The target was a HicB family protein from Lichenibacterium minor, possibly a single domain of it: MKPYIGIVHHDAGSAYGVTFPDASGCFSASDTIDDVFVTAEEALGLWLETAAAEMSAIPQPRDLSVLRCDAHWVESFADAAFVIAVPSPARAFHVAA

The starting binder was a nanobody with this sequence: QVQLVESGGGLVQAGGSLRLSCAVSGRTDSIGAVGWFRQAPGKEREFVATIIWSGNIPLYADSVKGRFTISRDTAKNMVFLQMNSLKIEDTALYYCAVILDRGGVIVVYPKFVDYWGQGTQVTVSS

Computed backbone of the complex, before any changes:
Amino acid sequence: MKPYIGIVHHDAGSAYGVTFPDASGCFSASDTIDDVFVTAEEALGLWLETAAAEMSAIPQPRDLSVLRCDAHWVESFADAAFVIAVPSPARAFHVAA
Amino acid sequence: QVQLVESGGGLVQAGGSLRLSCAVSGRTDSIGAVGWFRQAPGKEREFVATIIWSGNIPLYADSVKGRFTISRDTAKNMVFLQMNSLKIEDTALYYCAVILDRGGVIVVYPKFVDYWGQGTQVTVSS
């Protein structure tokens, strides 16, 4: 499965907030940049689990190039501190036990 | 405990506007998101709009985007939903909802709502 694009927002002195254009309703916040990816991954994992159980179809992740042209997200990308690609945690990771 | 009091519902003609209010009180230190869900007769409760507490980030369901605006008054712990260009299909019982912050993870879905309001009826007539 392709990774979901996360838009990372950070105002000085605040937490790092991540929104996901293709995982509507998924959000993460972390206090440090070191924790951004881990927390975003946890949030996306919960969202995917919820979507699989509750939704008729899981929204598929779009490429960054497509999302940057989406009028809905233009302002969010303009305000972003940076952008991340967050793989699905279920089978896209070789997580050591 | 968190208490939620909704107001502002009523009867309005299609194309009209209403503004819903939600007063949030009690222990508010762990709020992740506050927003609105709705339930039409014979349907399941569905997401409408929410505001992520850290950073004041609004999120909207596709069906209301561009017509509804969520906002908050931090000083009064109030959340507002401005509903414009109302349609008959917007008729529903509207619930204020609080989702607590769970270690920085927030998923805006009914089963993760920690506190529900009593609901305020919005009825849109032709």
């Amino acid at each position: 499965m392709k990774p979901y694009i996360g838009i990372v927002h950070h105002d000085a002195g605040s937490a790092y907030g991540v929104t996901f254009p293709d995982a509507s309703g998924c959000f993460s916040a972390s206090d440090t940049i070191d924790d951004v990816f881990v927390t975003a991954e946890e949030a996306l994992g919960l969202w995917l689990e919820t979507a699989a159980a509750e939704m008729s179809a899981i929204p598929q992740p779009r490429d960054l190039s497509v999302l940057r042209c989406d009028a809905h997200w233009v302002e969010s990308f303009a305000d972003a501190a940076f952008v991340i690609a967050v793989p699905s945690p279920a089978r896209a990771f070789h997580v050591a036990a | 405990q968190v208490q939620l009091v909704e107001s502002g519902g009523g009867l309005v003609q299609a194309g009209g506007s209403l503004r819903l209010s939600c007063a949030v009180s009690g222990r508010t230190d762990s709020i992740g998101a506050v927003g609105w869900f709705r339930q039409a007769p014979g349907k399941e409760r569905e997401f409408v709009a929410t505001i992520i507490w850290s950073g004041n980030i609004p999120l909207y369901a596709d069906s209301v985007k561009g017509r509804f605006t969520i906002s908050r008054d931090t000083a009064k712990n109030m959340v507002f939903l401005q509903m414009n260009s109302l349609k008959i299909e917007d008729t529903a019982l509207y619930y204020c909802a609080v989702i607590l912050d769970r270690g920085g993870v927030i998923v805006v879905y009914p089963k993760f709502v920690d506190y529900w309001g009593q609901g305020t009826q919005v009825t849109v007539s032709s």

The site combined a target strand, around F27 and A29, with a helical face bearing E42, A43, L46, W47, T50 and E54. The nanobody's CDR3 ran along the strand, its G104, I106 and V108 making backbone hydrogen bonds to target A29, F27 and G25, respectively, while its V105, V107, Y109 and F112 lay against the helix. From CDR2, I52 and I57 rested on target F27, and framework K65 met target H72.

All structures and binding effects described here were predicted by computation, and none was measured. Residues are numbered sequentially along each chain, without an antibody numbering scheme. Every mutation was in the nanobody, and each mutant was compared with its parent, the best design up to that point.

K111G, in CDR3, was predicted to be strongly deleterious. The lysine had only grazed target T50 and E54, yet the mutant could not be placed on the target with confidence. Such light contact hardly explained the loss, although removing a positive charge near E54, or loosening the loop with a glycine, may have contributed.

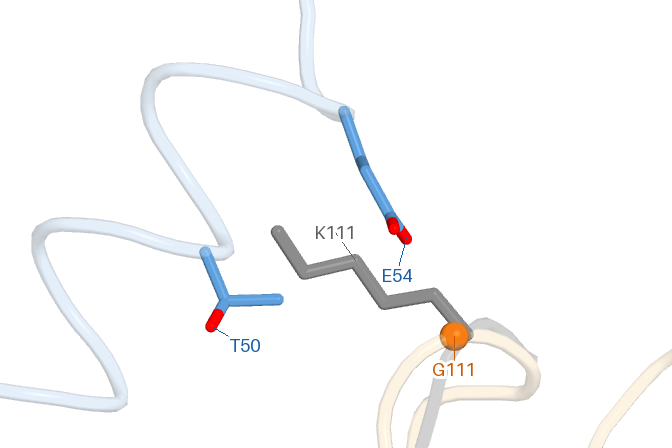
K111G near target T50 and E54, with the old side chain in gray, the new one in orange and target residues in blue. Dashes in these pictures mark polar contacts in a single prediction; the description keeps to bonds found in a majority of the models.

Combining L59F in CDR2 with G104T in CDR3 was predicted to impair binding severely. L59 had scarcely reached target G25, whereas the phenylalanine lay against S24 and G25. T104 gave up the glycine's backbone bond to target A29 and turned to E42 and A43, displacing binder V105 from them. In the shifted pose, binder G103 bonded to A29 and V105 to F27, while I57 lost F27. The loop had apparently slipped along the strand, but the cost could not be divided between the mutations.

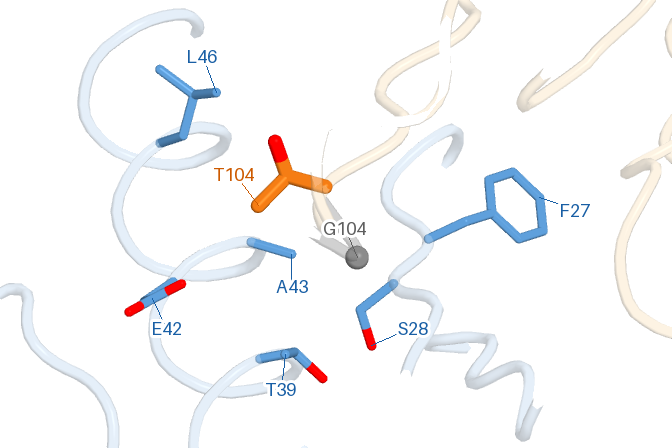
G104T with the old binder laid onto the new pose, among target F27, E42, A43 and L46.

The CDR3 double mutant G104S/V108I was predicted to diminish binding. S104 left target A29 for A43, and binder G103 and V105 again formed backbone bonds to A29 and F27. V105 lost the helix and I57 lost F27. Meanwhile I108 touched target S24 but lacked the valine's hydrogen bond and packing with G25, so the strand pairing was disturbed at both ends.

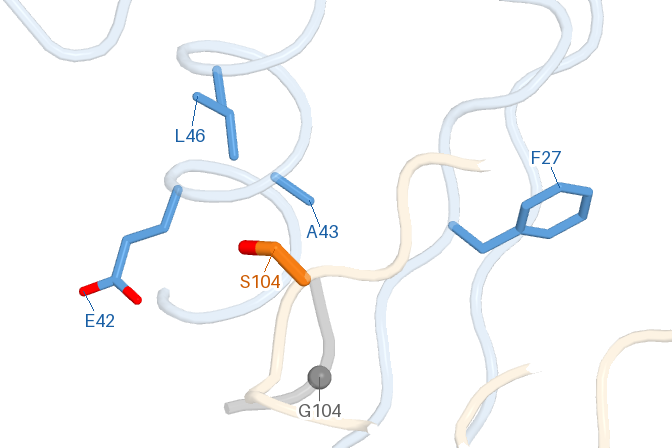
G104S with the old binder laid onto the new pose, beside target F27, E42, A43 and L46.

S54I, in CDR2, was predicted to be neutral. The serine had brushed target A29, and the isoleucine settled against A15 instead. This small nonpolar contact evidently offered no net advantage, and the serine was kept.

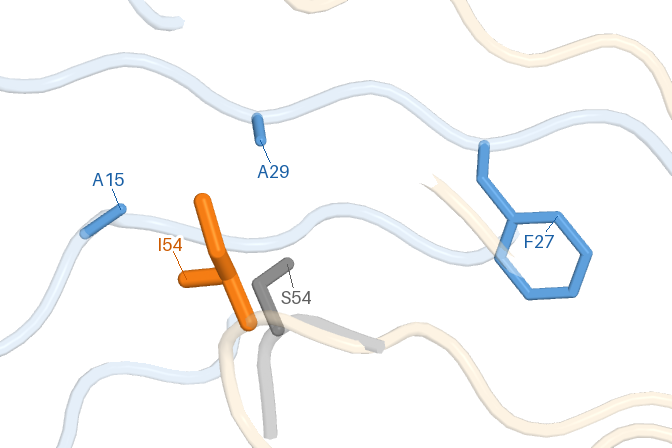
S54I near target A15, F27 and A29.

G104K was predicted to be deleterious. The lysine preserved the backbone bond to target A29 and brought no new contact, even with the acidic E42 nearby. The contacts therefore left the loss unexplained. Glycine may have allowed a close approach or a backbone shape that was costly for other residues.

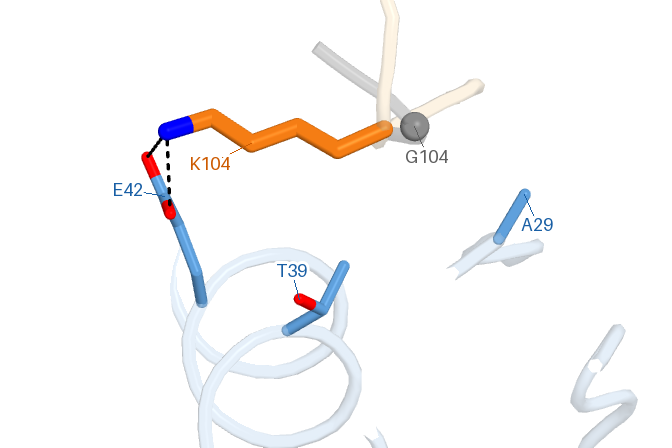
G104K near target A29, T39 and E42.

With G104A, binding was predicted to diminish. The alanine rested on target A43 and surrendered the A29 bond to binder G103. V105 left E42 and A43 to pair with F27, I106 reached L46, and I57 came off F27. One added methyl group was thus enough to shift the modelled pose, suggesting very little room between the target's strand and helix.

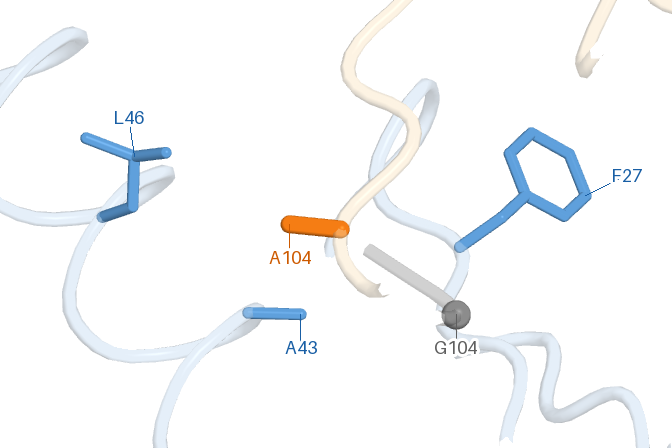
G104A with the old binder laid onto the new pose, beside target F27, A43 and L46.

Y109T, in CDR3, was predicted to impair binding. The tyrosine had spanned target T50 and E54, while the threonine reached only T50. A short, polar side chain probably covered too little of the helix.

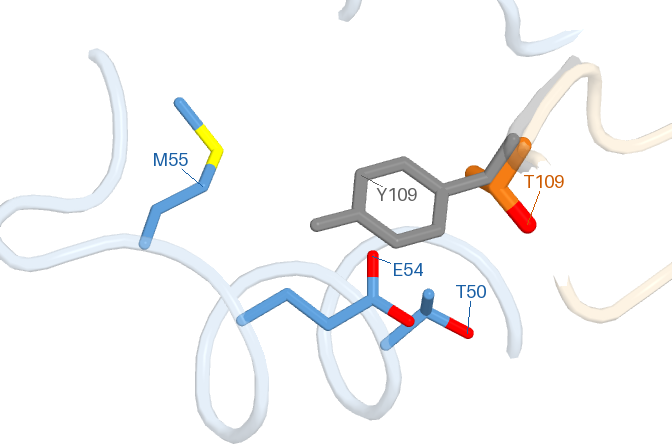
Y109T beside target T50, E54 and M55.

For G104L, the predicted effect was strongly deleterious. The leucine lay against target T39, E42 and A43 but lost the backbone bond to A29. As with alanine, binder G103 and V105 paired with the strand, V105 lost the helix and I57 lost F27. The new packing seemed to come at the expense of a better arrangement of the whole loop.

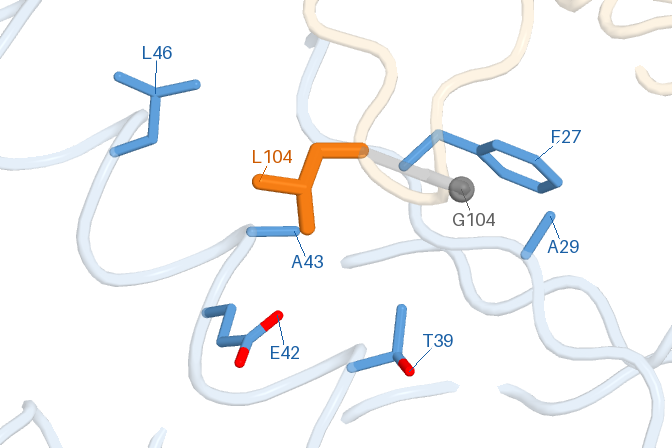
G104L among target F27, A29, T39, E42, A43 and L46.

G104W was predicted to diminish binding sharply. Where the glycine had bonded to target A29, the tryptophan gave no reliable pose at all. Every replacement at this position had fared worse than the parent, consistent with a site suited to a residue without a side chain.

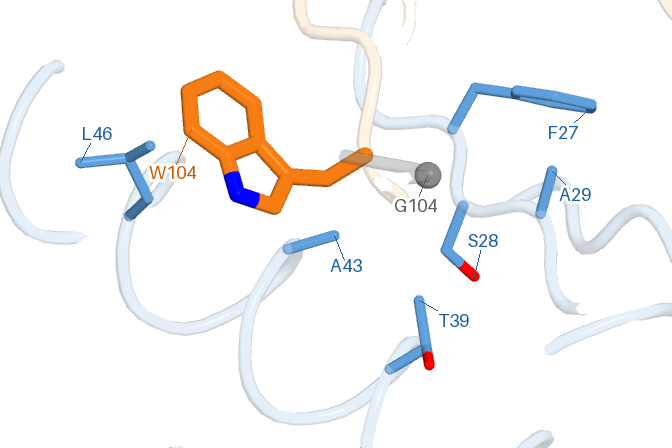
G104W among target F27, S28, A29, T39, A43 and L46.

One residue earlier in CDR3, G103E was predicted to leave binding essentially unchanged. Glutamate, like glycine, made only glancing contact with target A29 and T39. Unlike its neighbor, this position appeared to have room for a side chain, though it gained nothing from this one.

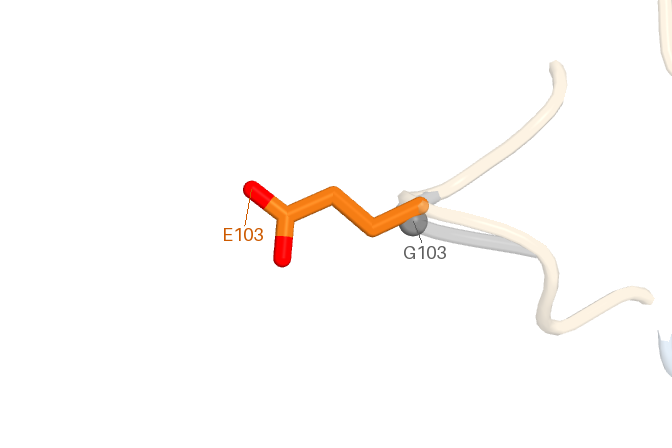
G103E, with no target residue close enough to be drawn.

Together, I57Y in CDR2 and G103V were predicted to be neutral. The tyrosine kept the isoleucine's contact with target F27 and extended to H9, while V103 only skimmed T39. The broader aromatic surface was accommodated, but the pair did not displace the parent.

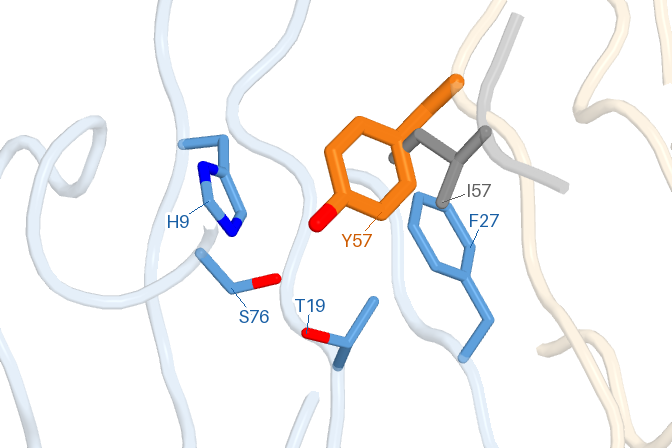
I57Y near target H9, T19 and F27.

G103Q with V105F was predicted to be highly deleterious. G103 had been peripheral and V105 had fitted against target E42 and A43, but no dependable pose emerged for the mutant. Since position 103 had accepted glutamate and valine, crowding of the helix by the phenyl ring was the likelier cause, although V105F was never examined alone.

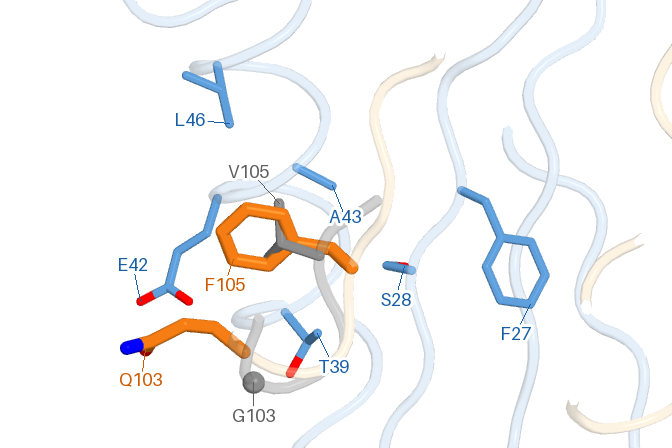
V105F and G103Q near target F27, T39, E42, A43 and L46.

Pairing I57L with the CDR3 mutation V107N was predicted to impair binding. L57 exchanged target F27 for H9. V107 had lain on target L46 and W47, and the asparagine retained only W47, while binder Y109 moved from E54 toward W47. A polar amide was plausibly a poor match for this hydrophobic patch, but the lost F27 contact could also have mattered.

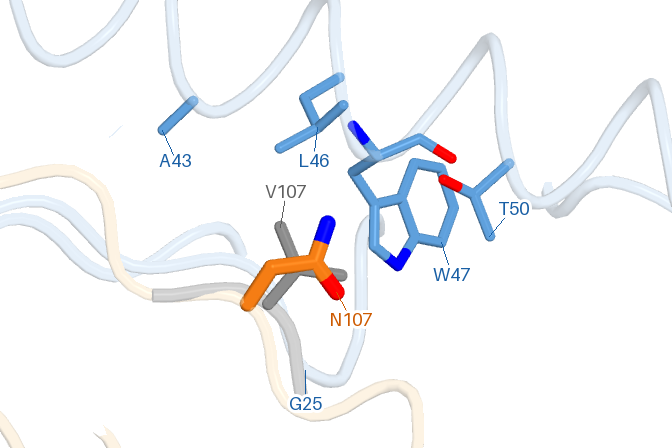
V107N near target A43, L46, W47 and T50.

Binding was also predicted to diminish with I106L and F112V, both in CDR3. L106 preserved the backbone bond and the packing with target F27. F112 had covered target L46 and T50, however, and the valine barely reached T50. Binder V105 gained L46 and Y109 gained a hydrogen bond to W47, without making up the difference. The contacts pointed to lost bulk at 112, though neither mutation was isolated.

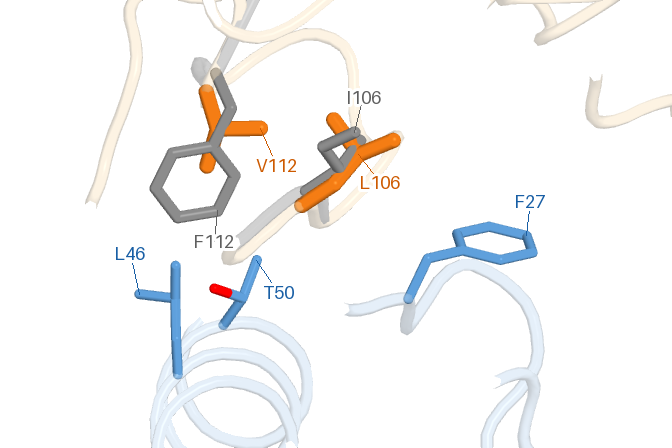
I106L and F112V beside target F27, L46 and T50.

V107Q was predicted to be deleterious. The glutamine kept the valine's contacts with target L46 and W47 and added a hydrogen bond to the backbone of A43. Binder Y109 again left E54, this time both packing against W47 and hydrogen bonding to it. The new bonds may not have repaid the cost of burying an amide and moving the tyrosine, an interpretation that also fitted the asparagine mutant.

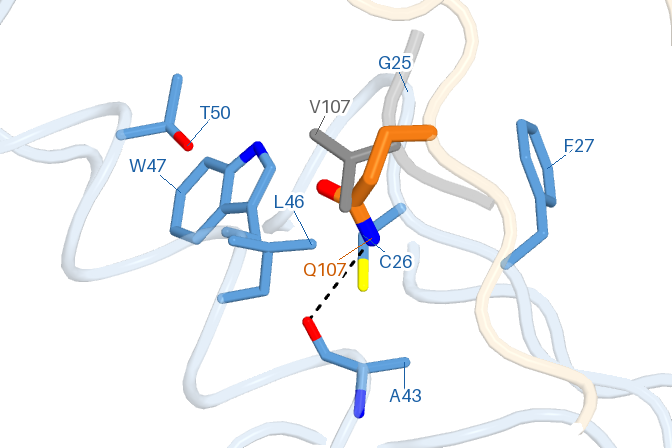
V107Q among target F27, A43, L46, W47 and T50.

The combination of I57V and F112L was predicted to have a neutral effect. V57 still touched target F27, and L112 still covered L46 and T50. An aromatic ring thus seemed dispensable at 112, provided the side chain was long enough to reach both helix residues. The starting design remained the parent.

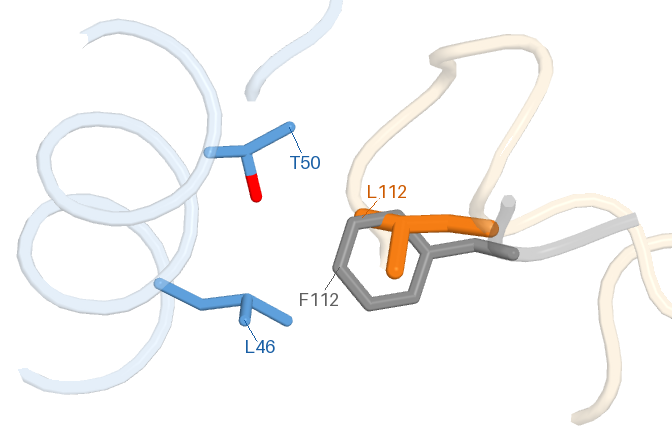
F112L beside target L46 and T50.

G55I in CDR2, together with I99V in CDR3, was predicted to boost binding. G55 had made no stable contact, whereas the isoleucine lay on target G17, where the absence of a side chain can leave room for a nonpolar group. Position 99 had no lasting contact before or after. Binder T50 and V108 now rested on target F27, while I57 left it. The contacts suggested I55 as the contributor, but an indirect effect of V99 could not be excluded. Both mutations were carried forward in the new parent.

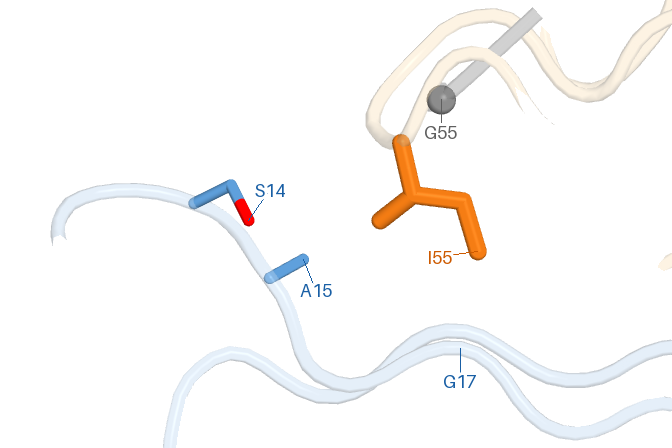
G55I near target S14, A15 and G17.

On that background, the CDR2 mutation I52L was predicted to improve binding. Both isomers rested on target F27, and the new contacts arose nearby, where binder I55 reached H9 and I57 reached G17. Moving the side chain's branch point farther from the backbone may have let CDR2 settle more closely on the target's strands. This mutant became the parent.

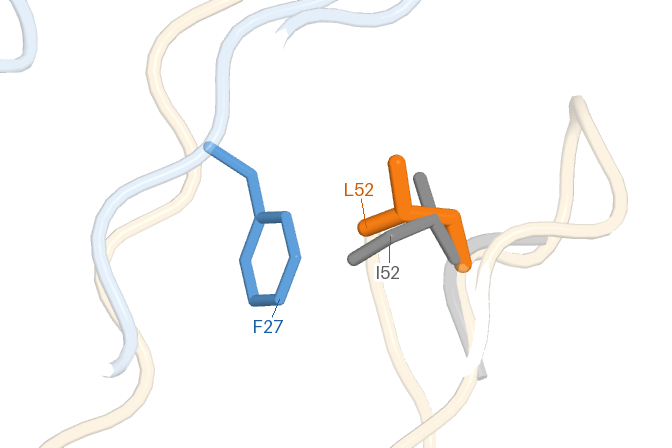
I52L beside target F27.

Y109L was predicted to be neutral relative to this parent. The leucine kept target T50 and traded the tyrosine's E54 contact for W47. Threonine had also lost E54, in the earlier background, but gained nothing in return, so sufficient nonpolar coverage of the helix seemed to matter more than E54 itself. The tyrosine was retained.

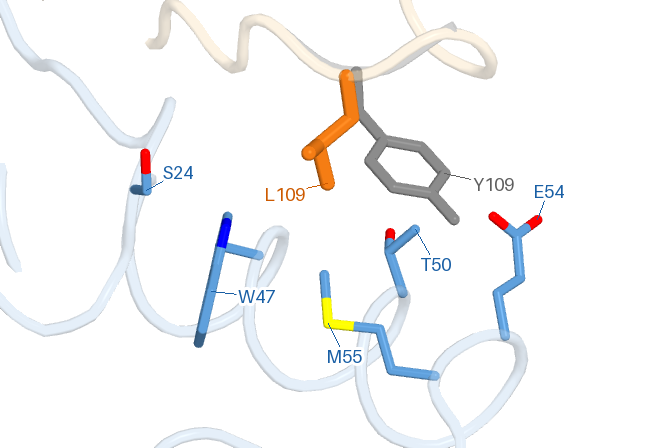
Y109L near target W47, T50, E54 and M55.

The best design overall carried I52L, G55I and I99V, and was predicted to bind far better than the starting nanobody: QVQLVESGGGLVQAGGSLRLSCAVSGRTDSIGAVGWFRQAPGKEREFVATILWSINIPLYADSVKGRFTISRDTAKNMVFLQMNSLKIEDTALYYCAVVLDRGGVIVVYPKFVDYWGQGTQVTVSS

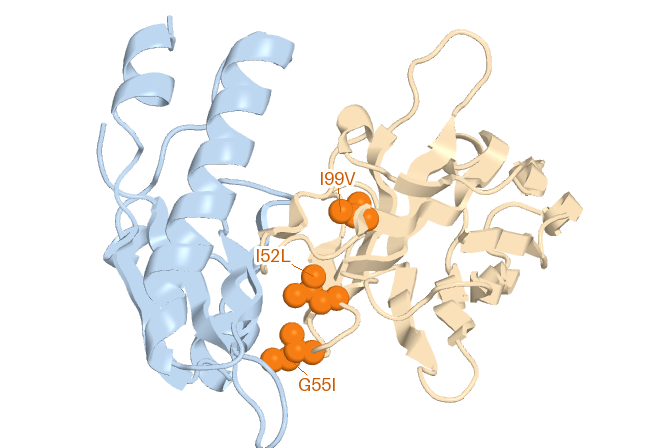
The final complex, with the target in pale blue, the binder in pale orange and the side chains that differ from the start as orange spheres.

In this confidently modelled complex, as across the mutants, the predictions favored a CDR3 paired with the target strand through the backbones of G104, I106 and V108. Target F27 was the center of the side-chain packing, surrounded by binder T50, L52, L59, I106 and V108. CDR2 did best with leucine at 52 and with nonpolar residues at 55 and 57 extending over target H9, G17 and T19, while binder L59 and K65 reached target W73 and H72. Along the helix, the favored binder residues were compact valines at 105 and 107, larger hydrophobic side chains at 109 and 112, and lysine at 111, which formed a salt bridge with target E54 in the final model.

The predictions argued against any of the side chains tried at 104, an amide at 107, threonine at 109 and glycine at 111. Less certainly, because other mutations accompanied them, they disfavored a bulky ring at 105 and a short side chain at 112. Positions 54 and 103 tolerated some changes without predicted benefit, and added contacts were not worth having when they came with a shift in the CDR3 strand pairing.